# Editing a nanobody against a bacterial nucleotidyltransferase

Our target was a bacterial nucleotidyltransferase, or possibly one domain of it: MLSKEDIKQVLLEKRTELERFGIKRIGIFGSFVRNEQKPDSDLDIMVEYLPGQKTFQNYMQFAFFLEDTFQRKIDLVTPESISKYIYPYVKKEIEYVSLVA

Our starting nanobody, numbered straight along the chain, was: QVQLQESGGGLVQPGGSLRLSCAASGRTFSGYIMSWFRQAPGKEREFVAVALGSNGSKFYADSVQGRFTVSRDDAKNTVYLQMNSLKPEDTAVYYCAIQDRFSDNPDDEYWGQGTQVTVSS

Backbone model:
């Protein structure tokens, strides 16, 4: 079963692609970080973009890239797209991916 | 434009259960964060629950944790709130809300008209 450690390793291996999408930082939250994931669980990802790099094209292409990579639905959010009521819950559990080998 | 329709409210005894539904209609349904809020008379509107996707993360206000369950059906563009072990304190108008996962524009947040839930003996 796909684990948060598997996801972090794959994202590290794909760091050149992440840089191409203009990504500054990427984090995992939700059932995968809590080890509560099921075979059909969505993968919850928070992405932070470099200045000027948050475009609809970069966002959608990255979402497709993640779906192809992990073969499941991706709930891709940014810090500014999450309401102030939800963000504290995400911040409490999020685990950022180290992109340095 | 996005339109939201809540249903399922009503009068129920303490300890009872209700299931609320909110159907979204309009131009786009993928990419939405779907949530529930409530407002009791004389109080500010407060967060209840949120579902990021059909099988994505769910978060609950402390006051409803363990009693309420949020779920969604993306094929029907509908979010549900199963409310169990209801208390008089849960009496409120319940609203659904949606927000685009990509947008950082506050005007992209849409609200329904609300459905009344009354918990009384």
């Amino acid at each position: 079963m796909l684990s948060k450690e598997d996801i972090k390793q794959v994202l590290l291996e794909k760091r050149t692609e992440l840089e191409r999408f203009g990504i500054k930082r990427i984090g995992i939250f939700g059932s995968f970080v809590r080890n509560e994931q099921k075979p059909d669980s969505d993968l919850d990802i928070m992405v932070e973009y470099l200045p000027g790099q948050k475009t609809f094209q970069n966002y959608m292409q990255f979402a497709f890239f993640l779906e192809d990579t992990f073969q499941r639905k991706i709930d891709l959010v940014t810090p500014e797209s999450i309401s102030k009521y939800i963000y504290p819950y995400v911040k409490k559990e999020i685990e950022y991916v180290s992109l340095v080998a | 434009q996005v339109q939201l329709q809540e249903s399922g409210g009503g009068l129920v005894q303490p300890g009872g259960s209700l299931r609320l539904s909110c159907a979204a209609s309009g131009r786009t349904f993928s990419g939405y964060i779907m949530s529930w809020f409530r407002q009791a008379p004389g109080k500010e509107r407060e967060f209840v629950a949120v579902a990021l996707g059909s099988n994505g993360s769910k978060f609950y206000a402390d006051s409803v944790q363990g009693r309420f369950t949020v779920s969604r059906d993306d094929a029907k563009n509908t979010v549900y709130l199963q409310m169990n072990s209801l208390k008089p304190e849960d009496t409120a108008v319940y609203y659904c809300a949606i927000q685009d996962r990509f947008s950082d524009n506050p005007d992209d947040e849409y609200w329904g008209q609300g459905t009344q839930v009354t918990v009384s003996s």

Every structure and every change in binding that follows was predicted, not measured.

## Round 1: G56Q and D100Q

We began with G56Q in CDR2 and D100Q in CDR3. Gly56 made a backbone hydrogen bond to the target's Asp42, while Asp100 only grazed the target's Ser81. Flagging this pair: probably far looser than the incumbent, our starting design. The complex could not be modelled reliably, so we had no new contacts to explain the loss.

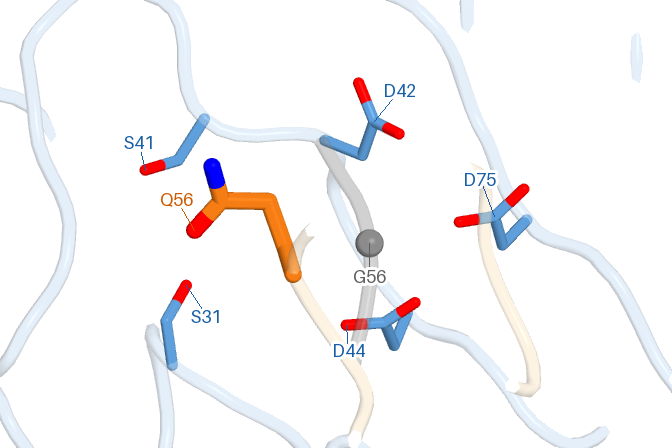
G56Q near the target's Ser41, Asp42 and Asp44, with the old side chain gray, the new one orange and target residues blue. The close-ups each come from a single predicted structure, whose polar contacts are dashed; only those that persist from model to model count as bonds in the text.

## Round 2: S57D and D104L

Next came S57D and D104L. Ser57 in CDR2 hydrogen-bonded to the target's Asp44, and Asp104 in CDR3 sat near a like charge, the target's Glu80. The pair was worth a look, because it greatly impaired predicted binding. Again, no dependable structure emerged. Putting a carboxylate beside Asp44 may have cost more than removing one near Glu80 could repay.

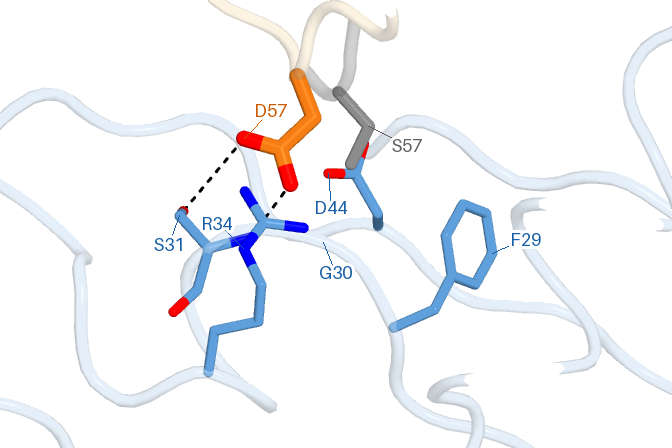
S57D beside the target's Phe29, Gly30 and Asp44.

## Round 3: L52F and R101Y

Now take L52F and R101Y. Leu52 in CDR2 lay against the target's Phe29 and Asp75. Arg101 in CDR3 formed a salt bridge with that aspartate and also contacted Val77 and Ser81. On this prediction, the edits would make binding stronger, and both were carried forward.

Phe52 reached a hydrophobic patch made of the target's Phe29, Val77, Ile86 and Val90. Tyr101 hydrogen-bonded to Asp75, rested along Leu76 and Val77, and added backbone bonds with Thr78. Better burial plausibly outweighed the lost salt bridge, though we could not divide the credit.

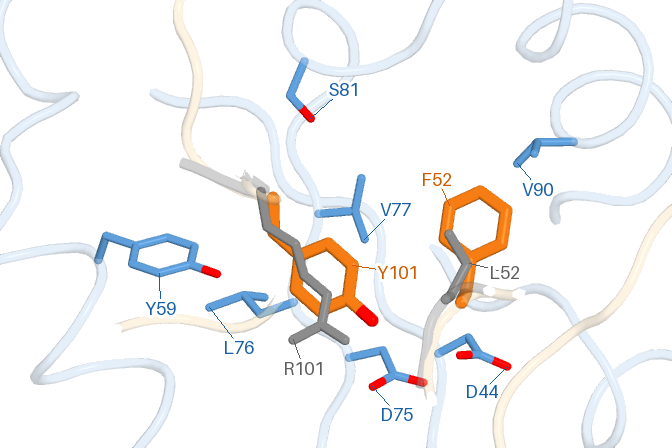
R101Y and L52F among the target's Asp75, Leu76, Val77, Ser81 and Val90.

## Round 4: F59W and F102L

F59W and F102L changed two aromatic residues. Phe59 in CDR2 met the target's Phe29, Tyr89, Val90 and Glu93; Phe102 in CDR3 met the target's Lys54, Thr55, Phe56 and Tyr59. So, this variant versus the incumbent: the variant was predicted to bind much more weakly.

Trp59 added contacts with the target's Gly30 and Arg34, but Leu102 touched only its Tyr59 and Met60. Losing the ring at 102 seemed a likely cost, although tryptophan may also have been too bulky.

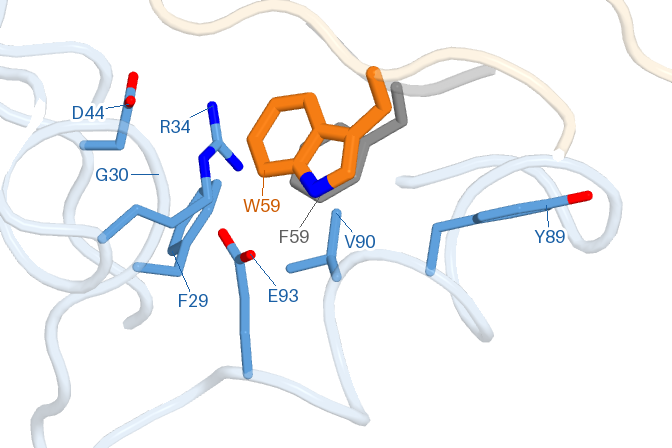
F59W beside the target's Phe29, Arg34, Tyr89 and Val90.

## Round 5: G53F and F102Y

Then we had G53F and F102Y. Gly53 in CDR2 just brushed the target's Asp42 and Asp75, and Phe102 lay across the target's Lys54 to Phe56 and Tyr59. Flagging these edits: probably much looser than the incumbent.

Tyr102 kept those partners and added a hydrogen bond to the backbone of the target's Phe56. Phe53 pressed against Asp75, and the nanobody's Gly56 lost its bond to Asp42. A greasy ring beside a carboxylate was one plausible culprit.

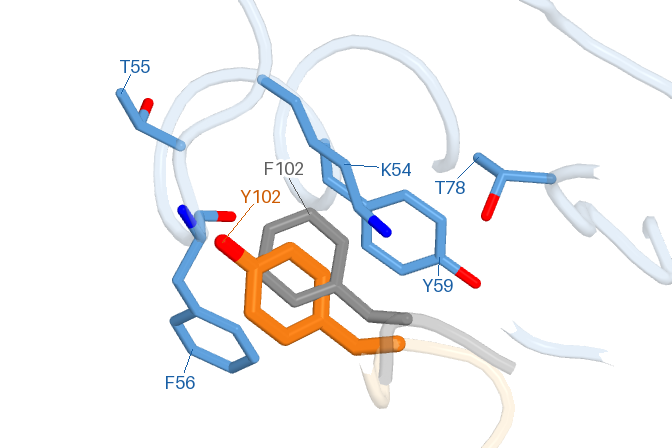
F102Y against the target's Lys54, Thr55, Phe56 and Tyr59.

## Round 6: S57A and S103A

S57A and S103A each removed a hydroxyl. Ser57 touched the target's Phe29 and hydrogen-bonded to Gly30 and Asp44. Ser103 in CDR3 touched the target's Ser81 and bonded through its backbone to Lys54. This pair was worth a look, because it improved predicted binding, and it became the incumbent.

Ala57 kept the backbone bond to Asp44 and nestled against that residue and Phe29, while Ala103 kept both partners. Perhaps the hydroxyls had not repaid the cost of shedding water.

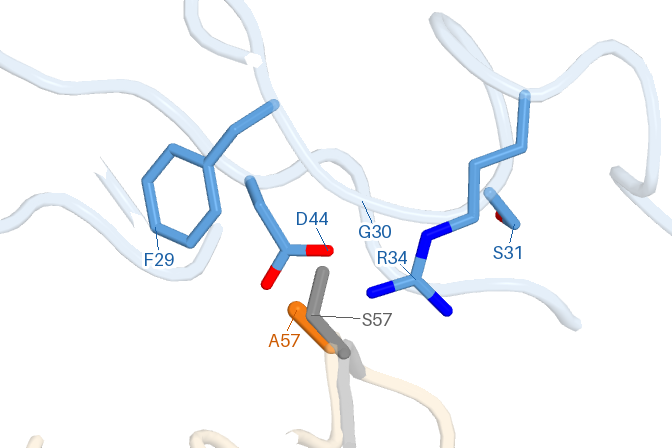
S57A next to the target's Phe29, Gly30 and Asp44.

## Round 7: S54I and F59L

S54I and F59L both fell in CDR2. Ser54 hardly reached the target's Asp42, while Phe59 spanned its Phe29, Tyr89, Val90 and Glu93. On this prediction, the edits would make binding weaker.

Ile54 remained peripheral, and Leu59 held only Tyr89 and Val90. The smaller side chain probably left this surface underfilled, despite a new salt bridge between the nanobody's Asp62 and the target's Lys92.

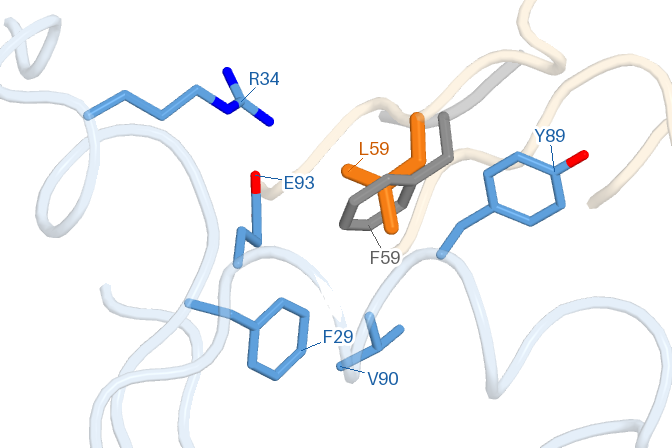
F59L facing the target's Phe29, Tyr89, Val90 and Glu93.

## Round 8: G56L and A57V

G56L and A57V enlarged two neighbours, whose backbones bonded to the target's Asp42 and Asp44, respectively. So, the enlarged variant versus the incumbent: the variant was expected to bind far more weakly.

Leu56 found no lasting partner, and Val57 touched the target's Phe29 and Gly30 but lost Asp44. The nanobody's Asn55 also lost its hydrogen bonds to Asp40 and Asp42. Extra bulk apparently pushed this turn out of place.

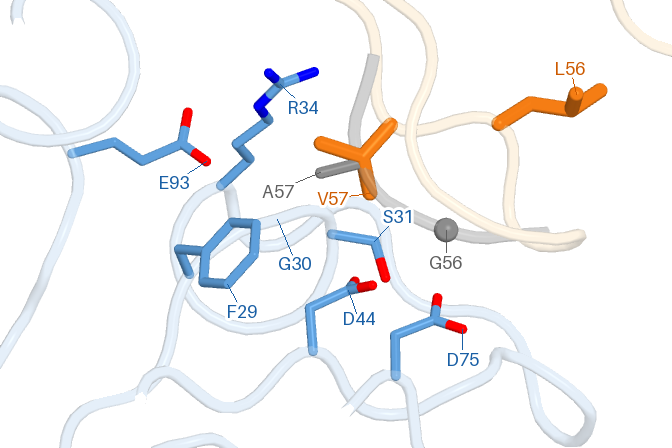
A57V and G56L near the target's Phe29, Gly30 and Asp44.

## Round 9: F52Y and K58I

Consider F52Y and K58I, both in CDR2. Phe52 sat among the target's Phe29, Val77, Ile82 and Val90, and the backbone of Lys58 bonded to the target's Arg34. Flagging this combination: probably far looser than the incumbent.

Tyr52 retained only Phe29 and Val77, and Ile58 lost the bond to Arg34. A hydroxyl may have been unwelcome in so hydrophobic a pocket, though either edit could have contributed.

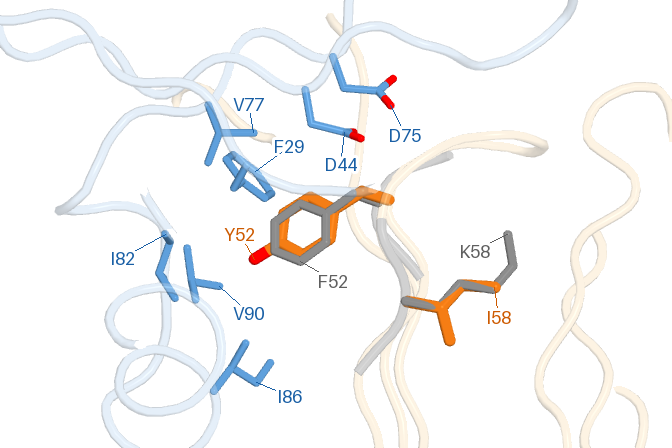
F52Y and K58I, shown with the target's Phe29, Val77, Ile82 and Val90.

## Round 10: N55Y and F59L

F59L returned, now with N55Y. Asn55 in CDR2 lay along the target's Asp40 and Ser41 and bonded to the backbones of Asp40 and Asp42; Phe59 covered the surface around the target's Tyr89. The pair was worth a look, because it impaired predicted binding.

Tyr55 stayed in place but lost the bond to Asp40. Leu59 again gave up the target's Phe29 and Glu93, and that repeat strengthened the case for phenylalanine.

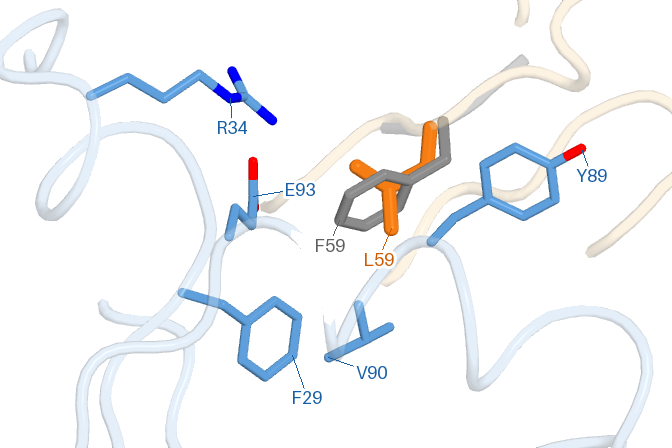
F59L with the target's Phe29, Tyr89, Val90 and Glu93.

## Round 11: G53L and S54D

G53L and S54D changed residues that only skimmed the target's Asp42 and, for Gly53, Asp75. On this prediction, they would make binding much weaker.

Leu53 leaned on both aspartates, and Asp54 brought another negative charge near Asp42. The nanobody's framework Asp74 lost its salt bridge with the target's Lys73. Neither a hydrocarbon nor an acid seemed suited to this acidic spot.

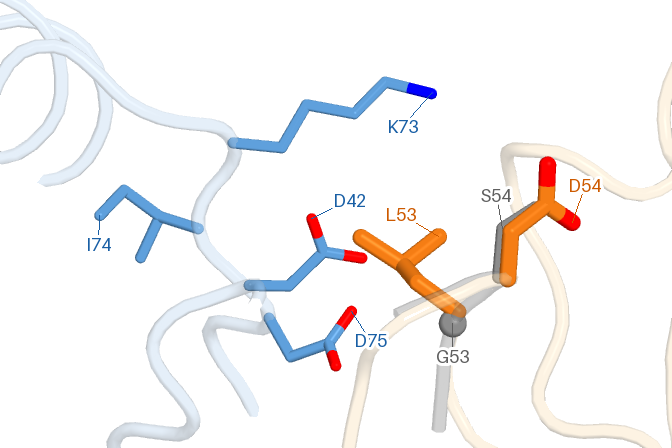
G53L and S54D near the target's Asp42, Lys73 and Asp75.

## Round 12: F59D and D100I

With F59D and D100I, one aspartate arrived and another left. Phe59 contacted the target's Phe29, Tyr89, Val90 and Glu93, while Asp100 scarcely met its Ser81. So, this variant versus the incumbent: the variant was predicted to bind far more weakly.

No trustworthy arrangement was found. We could only infer that a charge would sit badly on a largely hydrophobic surface bordered by Glu93.

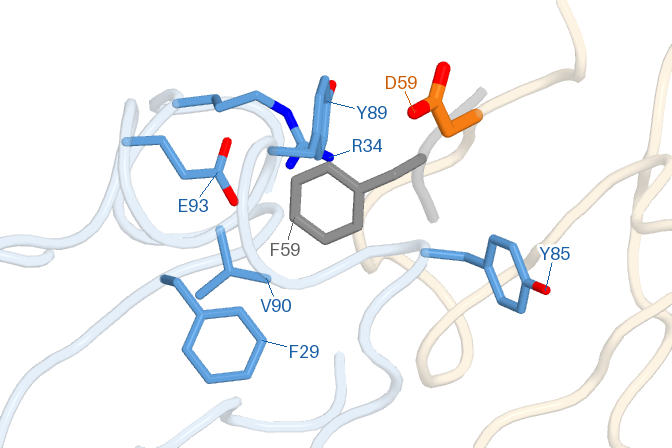
F59D near the target's Phe29, Tyr89, Val90 and Glu93.

## Round 13: G53K and G56H

G53K and G56H replaced two CDR2 glycines. Gly53 lay at the edge of the target's Asp42 and Asp75, and Gly56 bonded to Asp42. Flagging the pair: probably much looser than the incumbent.

Lys53 touched Asp75 without forming a salt bridge, and His56 met the target's Ser31 and Arg34 instead of Asp42. The nanobody's Asn55 came away from Asp40 and Ser41. Even a complementary charge, it seemed, could not make up for a displaced turn.

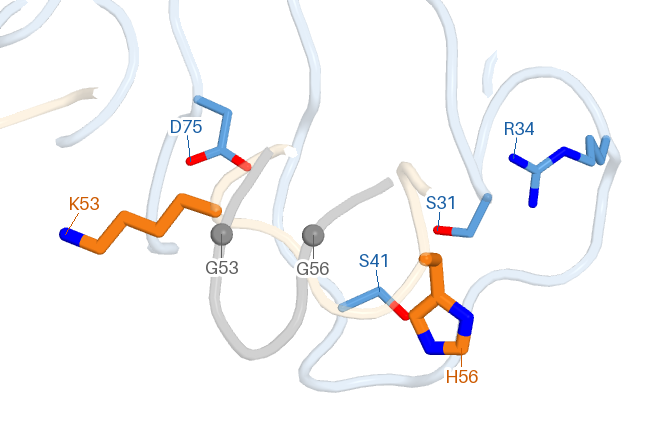
G56H and G53K near the target's Ser31, Arg34, Ser41 and Asp75, with the old binder laid onto the new pose.

## Round 14: G53S and N105S

G53S and N105S introduced two serines. Gly53 made only glancing contact with the target's Asp42 and Asp75, as did Asn105 in CDR3 with the target's Glu80. These edits were worth a look, because they improved predicted binding, and both joined the incumbent.

Ser53 hydrogen-bonded to both aspartates, while Ser105 stayed marginal. The nanobody's Gly56 and Lys58 lost backbone bonds to the target. A small donor probably fitted where larger residues had not, although G53S was never tested alone.

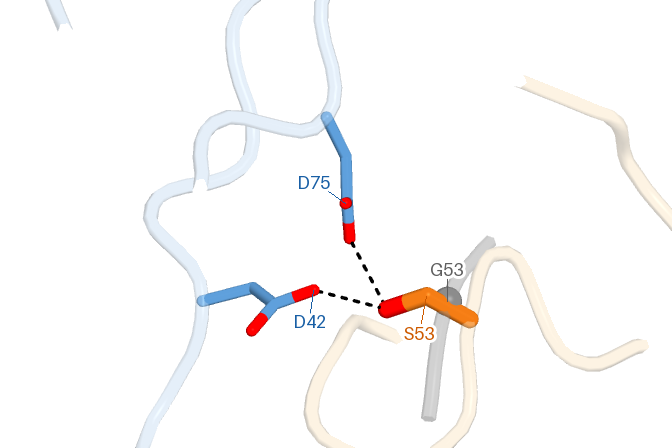
G53S with the target's Asp42 and Asp75.

## Round 15: F52Y and D100K

Next, F52Y was paired with D100K. Phe52 now contacted the target's Phe29, Val77, Ile82, Ile86 and Val90, and Asp100 still only brushed Ser81. On this prediction, the pair would make binding far weaker.

Tyr52 again kept just Phe29 and Val77, consistent with a pocket that disfavored the hydroxyl. Lys100 remained on the fringe. Every variant lacking Asp100 had fared badly, but its contacts did not explain why, and it never changed alone.

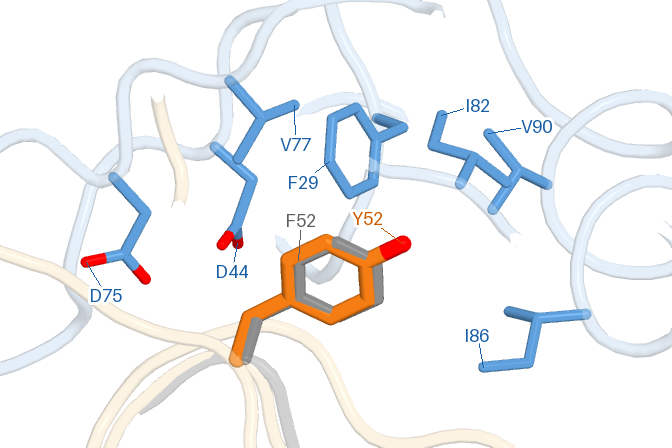
F52Y amid the target's Phe29, Val77, Ile82, Ile86 and Val90.

## Round 16: G56I and F102Y

G56I came with F102Y. Gly56 lightly touched the target's Asp42, Asp44 and Asp75, and Phe102 rested on the target's Lys54 to Phe56 and Tyr59. So, this variant versus the incumbent: the variant was expected to bind much more weakly.

Tyr102 again kept its partners and added a hydrogen bond. Ile56 met the target's Ser31 and Ser41, while the nanobody's Ser53 lost its bond to Asp42 and Asn55 lost Asp40. The turn may have needed glycine's small size or backbone freedom.

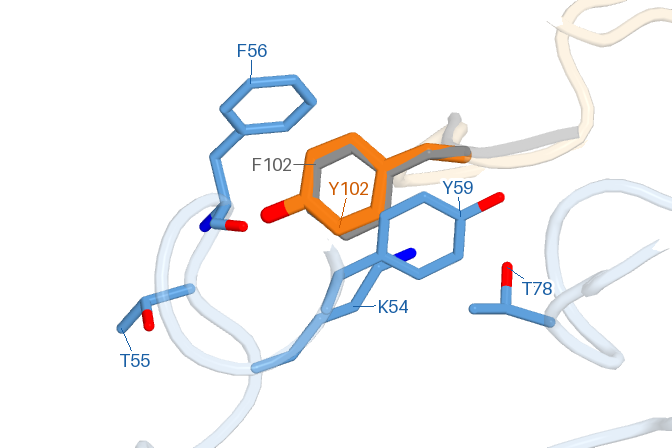
F102Y beside the target's Lys54, Thr55, Phe56 and Tyr59.

## Round 17: A57G and K58Y

Then came A57G and K58Y. Ala57 fitted against the target's Phe29 and Asp44, and Lys58 had only slight contact with Arg34. Flagging these edits: probably looser than the incumbent.

Gly57 kept the backbone bond to Asp44 but lost the close fit against both residues, while Tyr58 gained a backbone bond to Arg34. Alanine's methyl had probably filled a small space that glycine left empty and valine overfilled.

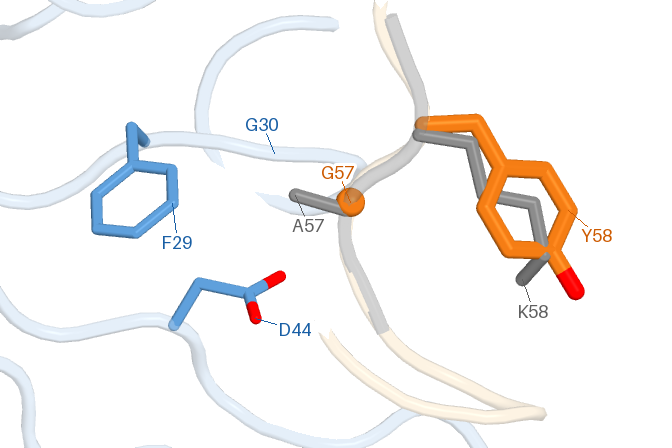
A57G and K58Y, shown with the target's Phe29, Gly30 and Asp44.

## Round 18: S35L and F52H

S35L changed a CDR1 residue that just reached the target's Ile86, and F52H changed the ring in the pocket between the target's Phe29 and Ile86. The pair was worth a look, because it severely impaired predicted binding.

The modelled complex was too uncertain to read. Histidine, like tyrosine, may have been too polar for the pocket, though crowding by Leu35 was also possible.

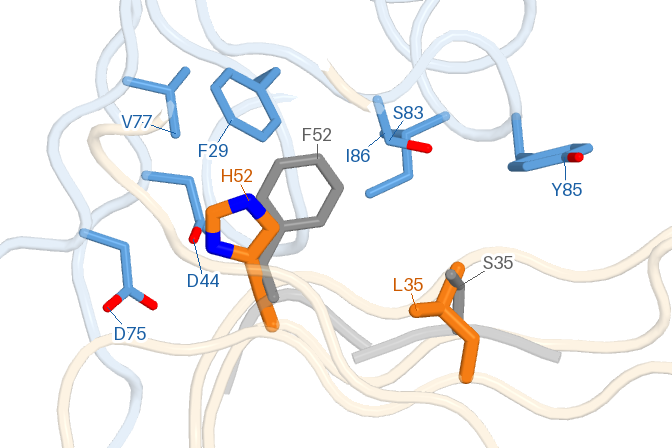
F52H and S35L near the target's Phe29, Val77, Tyr85 and Ile86.

## What this target wants

The best design came from round 14 and carried L52F, G53S, S57A, R101Y, S103A and N105S. It had a confidently modelled interface and was predicted to bind far better than the starting nanobody.

Its sequence was: QVQLQESGGGLVQPGGSLRLSCAASGRTFSGYIMSWFRQAPGKEREFVAVAFSSNGAKFYADSVQGRFTVSRDDAKNTVYLQMNSLKPEDTAVYYCAIQDYFADSPDDEYWGQGTQVTVSS

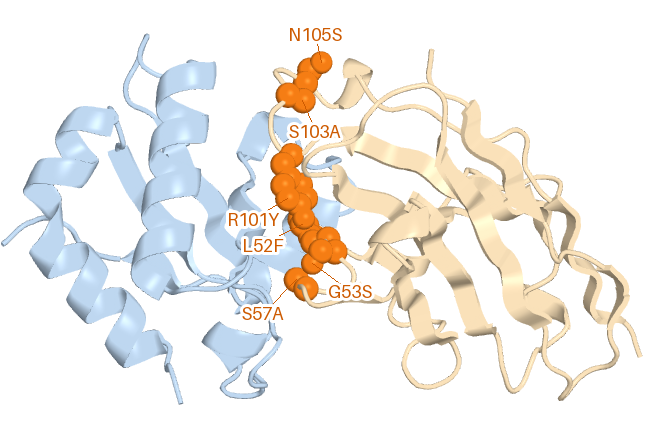
The whole final complex, with the target pale blue, the nanobody pale orange and the side chains that differ from the start as orange spheres.

Remember that edits always came in pairs, so each preference is an inference. The predictions favored phenylalanines at nanobody positions 52 and 59, covering the target's hydrophobic surface around Phe29, Ile86, Tyr89 and Val90. The nanobody's Phe37, Phe47 and Val50 extended that cover along the target's Tyr85, Ile86 and Tyr89. In CDR3, they favored Tyr101 against the target's Asp75 to Val77, Phe102 against its Phe56 and Tyr59, and a small Ala103 by its Ser81.

Facing the target's Asp40, Asp42, Asp44 and Asp75, the predictions favored a compact CDR2 turn: serine at 53 and asparagine at 55 to donate hydrogen bonds, glycine at 56, and alanine at 57. They argued against bulk or added negative charge in that turn, polar rings at 52, and replacing Phe59, Phe102 or, less explicably, Asp100.